User: The target is gamma-crystallin D: LSSPSLQITFYEDRGFQGRHYECSSDHANLQPYVGRCNSIRVDSGCWMLYEQPNFSGCQYFLRRGDYPDYQQWMGLSDSIRSCRLI

The starting nanobody, numbered sequentially, is: QVQLVESGGGLVQAGGSLRLSCAVSGRTSSDSAAGWFRQAPGKEREFVATIIVGFGFILYADSVKGRFTISRDTAKNMVFLQMNSLKIEDTALYYCAVEGGRPGVNLSNRRNYDYWGQGTQVTVSS

In silico complex, binder last:
């Protein structure tokens, strides 16, 4: 129970600050849970992130690791709207 | 050091097929993306397809989806692009590329790939 097998956490502010949302599965629409995304922690798995809902738009492949700002995933903005576990 | 050599380009009629090959020498991770970009005269180099074998993940540009198939033979350190139903607008210099293993990458962005070949020309005629 102490370590989920597949998890990514989206943070509103840089440096893993602010409101956050943890998920462990595909989300076709992150808007209800994540407004802006300025840092991400990937605890397990590899994830494809999308700037638009329904797995559309600019996309970013993230391996396990800490991403303290969106430049760390080579992003152009704080907009992440869908995600898929790889 | 990683080096990439493309082959298989040529002249083909619209509707035809070609298979491009990319020989990769040097050490790369199976988790690194390897893919294809293309550049037509007067245009920027654009994404075509990429594959990450370790995760079974493949991404295609919308303009080639359904017509092109990327594959990789890790034992031979080769990357392939099967191009079917070729169109005149597919005419370009085709480059093989491998990303350097950064924790996060935009797989369709050429700036996220560290190693590049010299290119092989594909010309599609009517």
């Amino acid at each position: 129970l102490s370590s989920p097998s597949l998890q990514i956490t989206f943070y509103e502010d840089r440096g893993f600050q602010g409101r956050h949302y943890e998920c462990s599965s595909d989300h076709a629409n992150l808007q209800p849970y994540v407004g802006r995304c300025n840092s991400i922690r990937v605890d397990s798995g590899c994830w494809m992130l999308y700037e638009q809902p329904n797995f559309s738009g600019c996309q970013y492949f993230l391996r396990r690791g800490d991403y303290p700002d969106y430049q760390q995933w080579m992003g152009l903005s704080d907009s992440i709207r869908s995600c898929r576990l790889i | 050091q990683v080096q990439l050599v493309e082959s298989g380009g040529g002249l083909v009629q619209a509707g035809g097929s070609l298979r491009l090959s990319c020989a990769v020498s040097g050490r790369t991770s199976s988790d690194s993306a390897a893919g294809w970009f293309r550049q037509a005269p007067g245009k920027e180099r654009e994404f075509v397809a990429t594959i990450i074998v370790g995760f079974g993940f493949i991404l295609y540009a919308d303009s080639v989806k359904g017509r092109f198939t990327i594959s990789r033979d890790t034992a031979k350190n080769m990357v392939f692009l099967q191009m079917n139903s070729l169109k005149i607008e597919d005419t370009a210099l085709y480059y093989c590329a491998v990303e350097g293993g950064r924790p996060g990458v935009n797989l369709s962005n050429r700036r996220n790939y560290d190693y590049w070949g010299q290119g092989t020309q594909v010309t599609v005629s009517s």

Model: Every structure and change in binding described here is predicted, not measured.

User: Does the nanobody's A33->E mutant bind more or less avidly than the starting design?

Model: Less avidly, by prediction. A33 in CDR1 has no steady contact with the target, and with glutamate the model finds no reliable binding arrangement, so contacts cannot explain the drop.

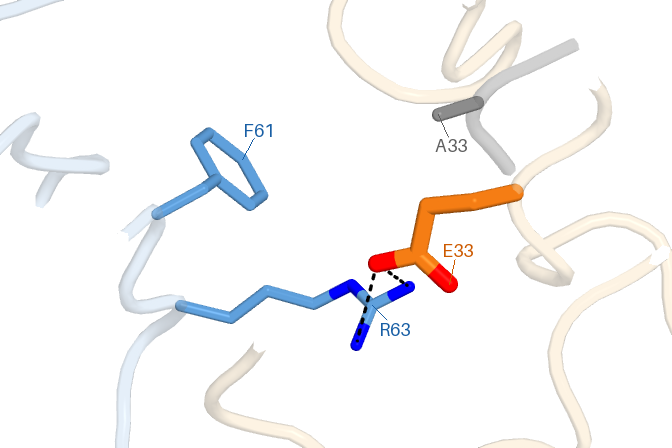
A33->E near target F61 and R63, with the old side chain gray, the new one orange and target residues blue. The close-ups each come from a single predicted structure, whose polar contacts are dashed; a bond that most other predictions lack is treated as absent in the text.

User: Does E99->W help or hurt?

Model: It is predicted to hurt. E99 in CDR3 forms a salt bridge with target R63. Tryptophan cannot supply that negative charge, which may be why the mutant has no convincing docked position.

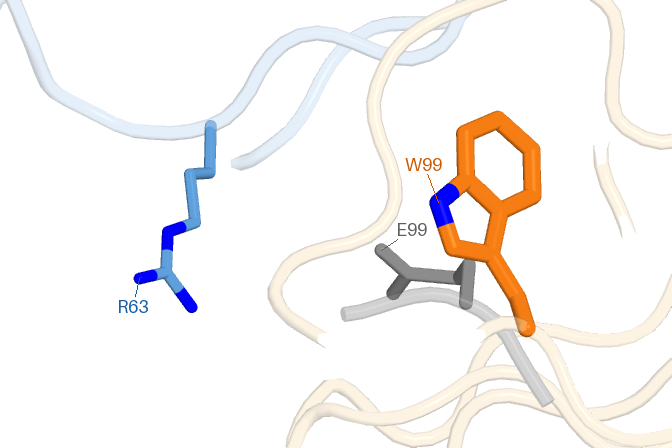
E99->W beside target R63.

User: Does N106->P improve or worsen binding?

Model: It worsens predicted binding, so the starting design remains the current lead. N106 in CDR3 rests against target Y60, whereas the mutant cannot be placed reliably. Proline may restrict the loop's backbone unfavorably.

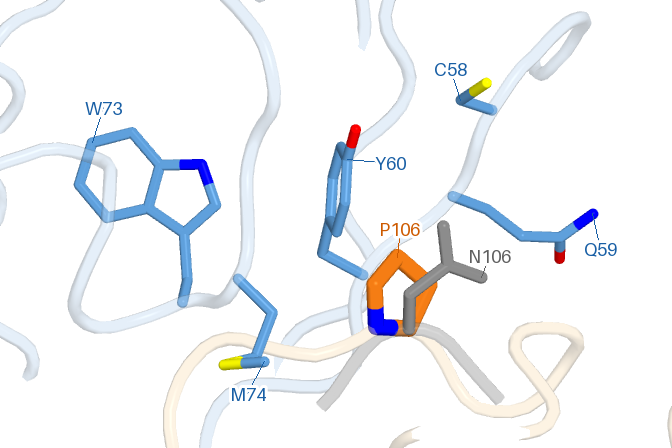
N106->P laid onto the earlier design's pose, near target C58, Y60 and M74.

User: Is binding tighter or looser with N106->H and N112->S together?

Model: Far tighter in the prediction, and this becomes the current lead. H106 keeps the contact with target Y60 and reaches target C58 and M74, while S112, also in CDR3, largely gives up asparagine's contact with M74. Binder L107 gains a backbone hydrogen bond to target Q59, though binder F57 and V105 lose packing against target I86 and F61, respectively. The histidine ring plausibly covers more surface, but neither substitution can be credited alone.

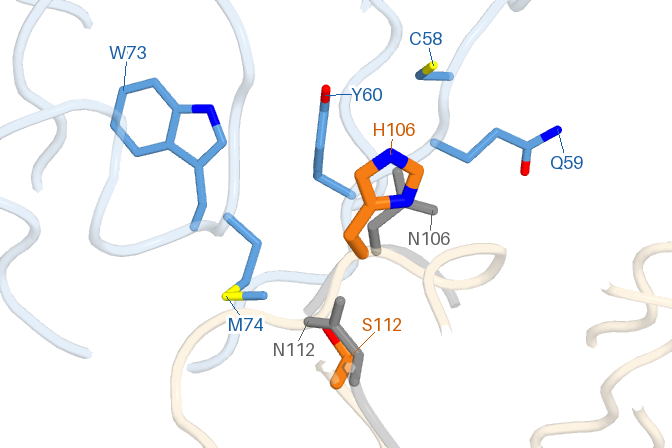
N106->H and N112->S near target C58, Y60 and M74.

User: Does I52->Y help or hurt that lead?

Model: It hurts badly in the model. Both side chains at this CDR2 position touch target F61, but binder F55, H106 and L107 lose contact with target F61, C58 and M48, respectively. Despite new packing by binder F57 and V105, the larger ring seems to unsettle the interface.

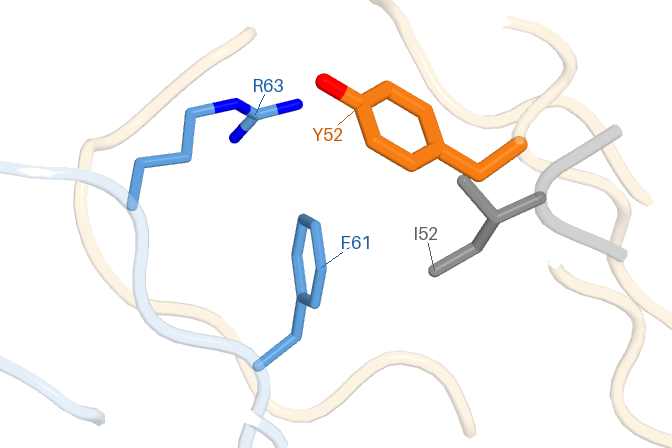
I52->Y near target F61 and R63.

User: Can you tell me whether P103->L improves or worsens binding?

Model: It improves predicted binding and joins the current lead. Like proline, this CDR3 leucine lies against target Y67 and hydrogen-bonds through its backbone to target R63 and Y67. Binder V105 regains its packing against target F61, perhaps because a less rigid loop settles better.

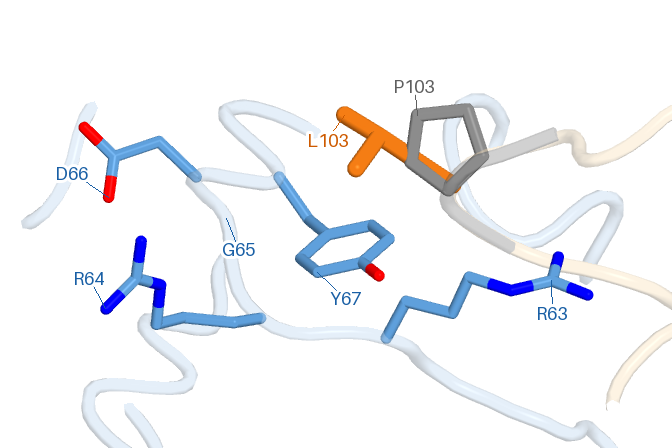
P103->L beside target R63 through Y67.

User: Does the A33->V mutant bind more or less avidly than the current lead?

Model: About equally, as computed, so alanine stays. Valine reaches target F61, where alanine has no lasting contact, but the added hydrophobic touch brings no evident benefit.

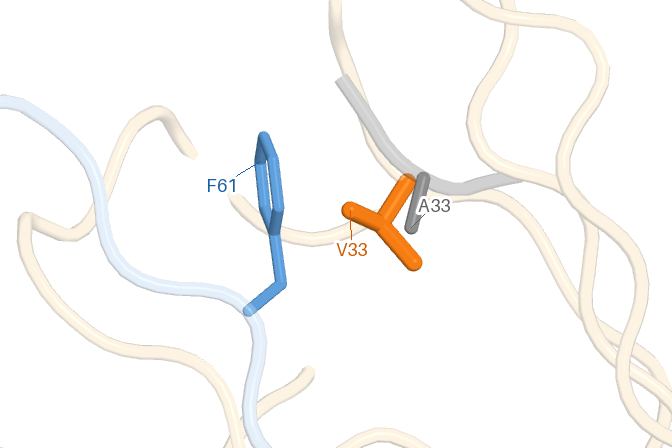
A33->V beside target F61.

User: Do F55->W and L103->Y together help or hurt?

Model: They are predicted to hurt greatly. F55 in CDR2 sits against target C46, F61 and I86, and tryptophan loses F61. Y103 keeps leucine's contacts. That suggests a poor fit for tryptophan, although the pairing leaves the cause uncertain.

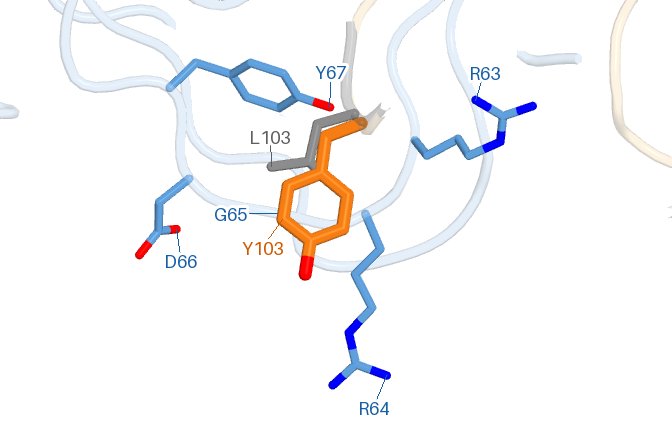
L103->Y beside target R63 through Y67.

User: Does combining D31->Y and G104->F improve or worsen binding?

Model: It sharply worsens modelled binding. In CDR1, Y31 loses aspartate's backbone hydrogen bond with target R63. In CDR3, G104 only grazes the target, whereas phenylalanine presses against target Y60, L62, Y67, Q72 and W73. The lost bond, crowding or both could be responsible.

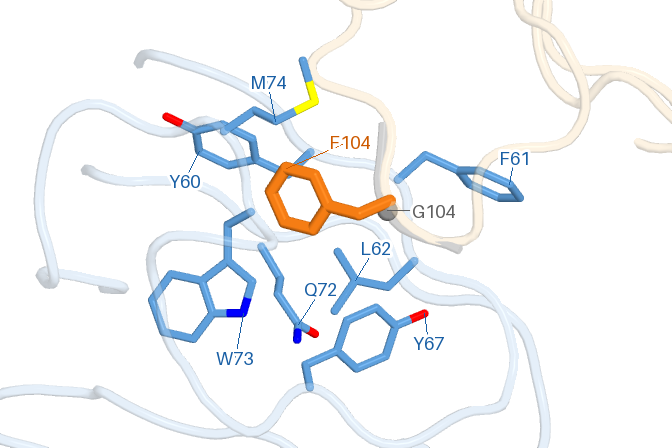
G104->F among target Y60, L62, Y67, Q72 and W73.

User: Does the F57->H mutant bind more or less tightly?

Model: More tightly, by prediction, and it becomes the current lead. Histidine preserves this CDR2 position's packing against target M48 and adds a hydrogen bond to target Q59. A ring with polar nitrogens appears to suit this partly polar spot.

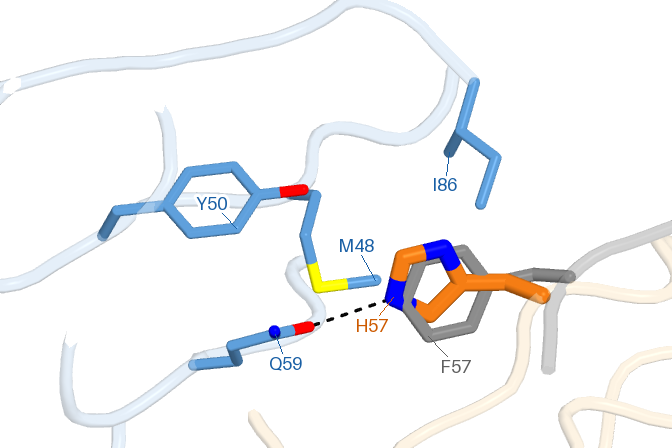
F57->H near target M48, Y50, Q59 and I86.

User: Does G101->Y help or hurt?

Model: Neither, in the model, so glycine stays. Tyrosine in CDR3 leans on target R63, which glycine hardly reaches, but binder D31 loses the salt bridge it makes with R63 in the current lead. The effects may cancel.

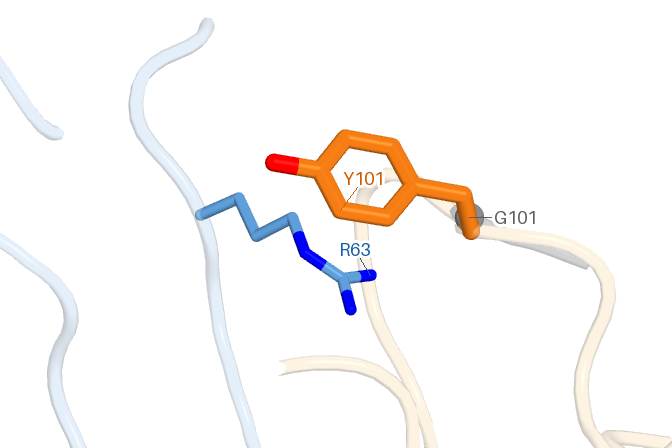
G101->Y beside target R63.

User: Do D31->N and V105->F improve or worsen binding?

Model: The pair is predicted to be neutral and is not kept. N31 retains the backbone hydrogen bond with target R63, loses the salt bridge and touches target F61. F105 in CDR3 keeps valine's backbone bond and packing with target F61. Binder H106 trades target M74 for L76, while binder R102 and L107 add packing, so gains may offset losses.

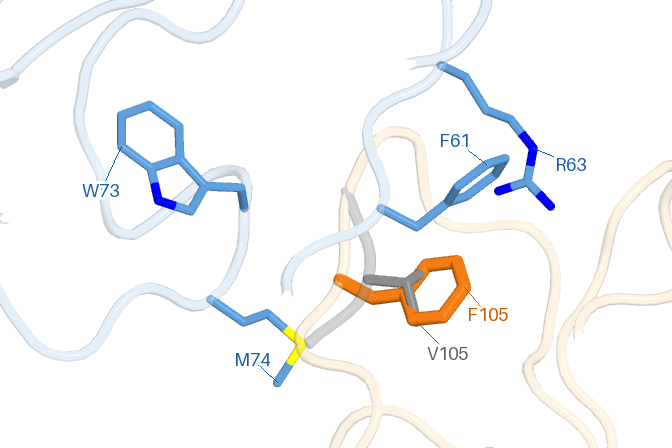
V105->F near target F61, R63, W73 and M74.

User: With F55->N and S112->V, is binding more or less avid?

Model: Far less avid, as computed. N55 loses phenylalanine's contacts with target C46 and F61 and only brushes I86. V112 meets target M74 more fully than serine does, but binder L107 loses its packing with target M48 and its bond to target Q59. Uncovering the hydrophobic patch beneath binder F55 is a likely cause, though not an isolated one.

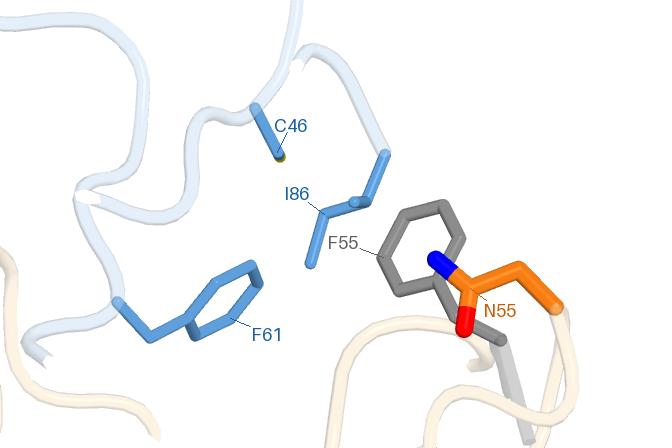
F55->N near target C46, F61 and I86.

User: Does H106->P help or hurt?

Model: It hurts predicted binding severely. Proline keeps histidine's contacts with target Y60 and M74 but loses C58, and binder V105 stops packing against target F61. Proline also fares poorly in place of asparagine here, suggesting that its constrained backbone is unsuitable.

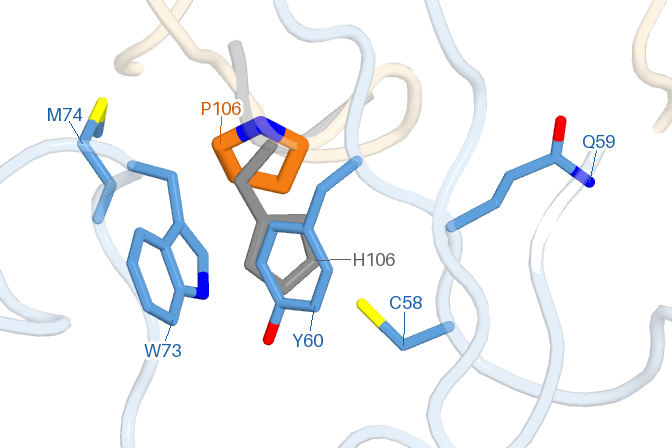
H106->P near target C58, Y60 and M74.

User: Does G104->F alone improve or worsen binding?

Model: It greatly worsens computed binding, even without D31->Y. The ring meets target Y60, L62, Y67 and W73 where glycine only skims the surface, while binder H106 loses target M74. The loop probably needs glycine's small size or flexibility to sit close.

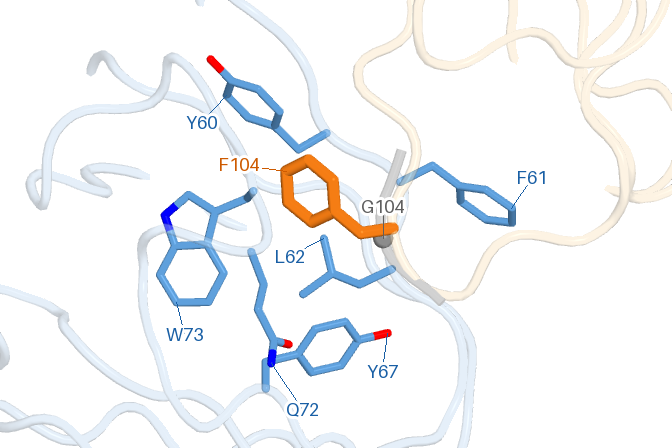
G104->F among target Y60, L62, Y67 and W73.

User: Does the S112->D mutant bind more or less avidly than the current lead?

Model: Less avidly, by prediction. Aspartate contacts target M74, which serine scarcely touches, and binder H106 loses that contact. A charged group may be a poor replacement for a ring beside methionine.

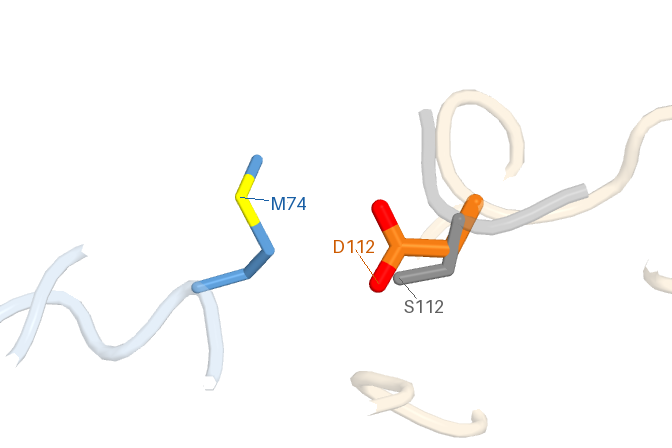
S112->D beside target M74.

User: Does D31->E help or hurt?

Model: Neither, in the prediction, so aspartate stays. Glutamate keeps the backbone hydrogen bond with target R63 but not the salt bridge, and binder L107 loses contact with target F61. The contacts do not explain why these losses cost so little.

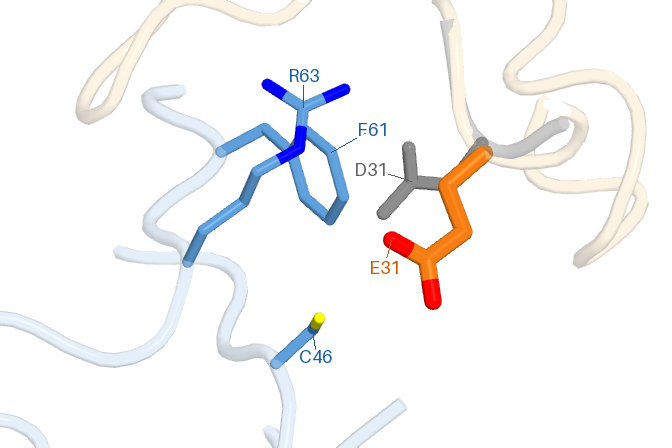
D31->E near target C46, F61 and R63.

User: Which design is best overall?

Model: The current lead, carrying F57->H, P103->L, N106->H and N112->S, is predicted to bind far better than the start, with a confidently modelled interface. Its sequence is: QVQLVESGGGLVQAGGSLRLSCAVSGRTSSDSAAGWFRQAPGKEREFVATIIVGFGHILYADSVKGRFTISRDTAKNMVFLQMNSLKIEDTALYYCAVEGGRLGVHLSNRRSYDYWGQGTQVTVSS

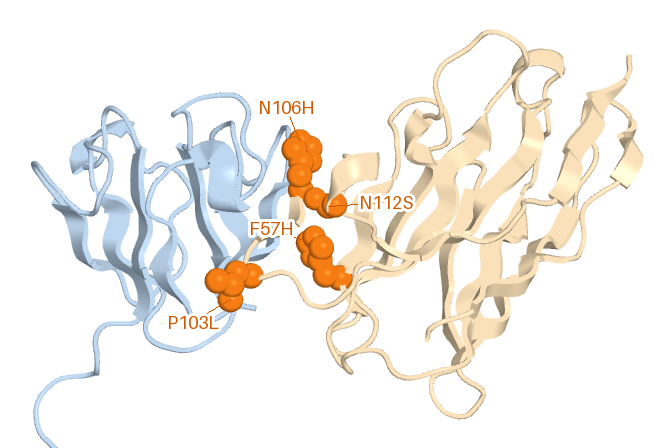
The whole final complex, with the target pale blue, the binder pale orange and side chains that differ from the start as orange spheres.

User: What does this target want from a binder?

Model: The predictions favor a CDR3 lying close along the target, with binder L103, V105 and L107 making backbone-to-backbone hydrogen bonds to target R63, F61 and Q59. In that loop they favor leucine at 103, glycine at 104, and histidine at 106 paired with a small serine at 112. Acidic binder E99 pairs with target R63, while the salt bridge from binder D31 looks more dispensable.

In CDR2 they favor a compact hydrophobic I52 against target F61, a phenyl ring at 55 across target C46, F61 and I86, and a hydrogen-bonding ring at 57 beside target M48 and Q59.

On the binder, they disfavor bulky rings at 52, 99 and 104, proline at 106, and acids at 33 and 112. Replacing F55 also looks risky, though that evidence comes only from paired substitutions. Extra contacts alone do not ensure better predicted binding, especially when they displace existing ones.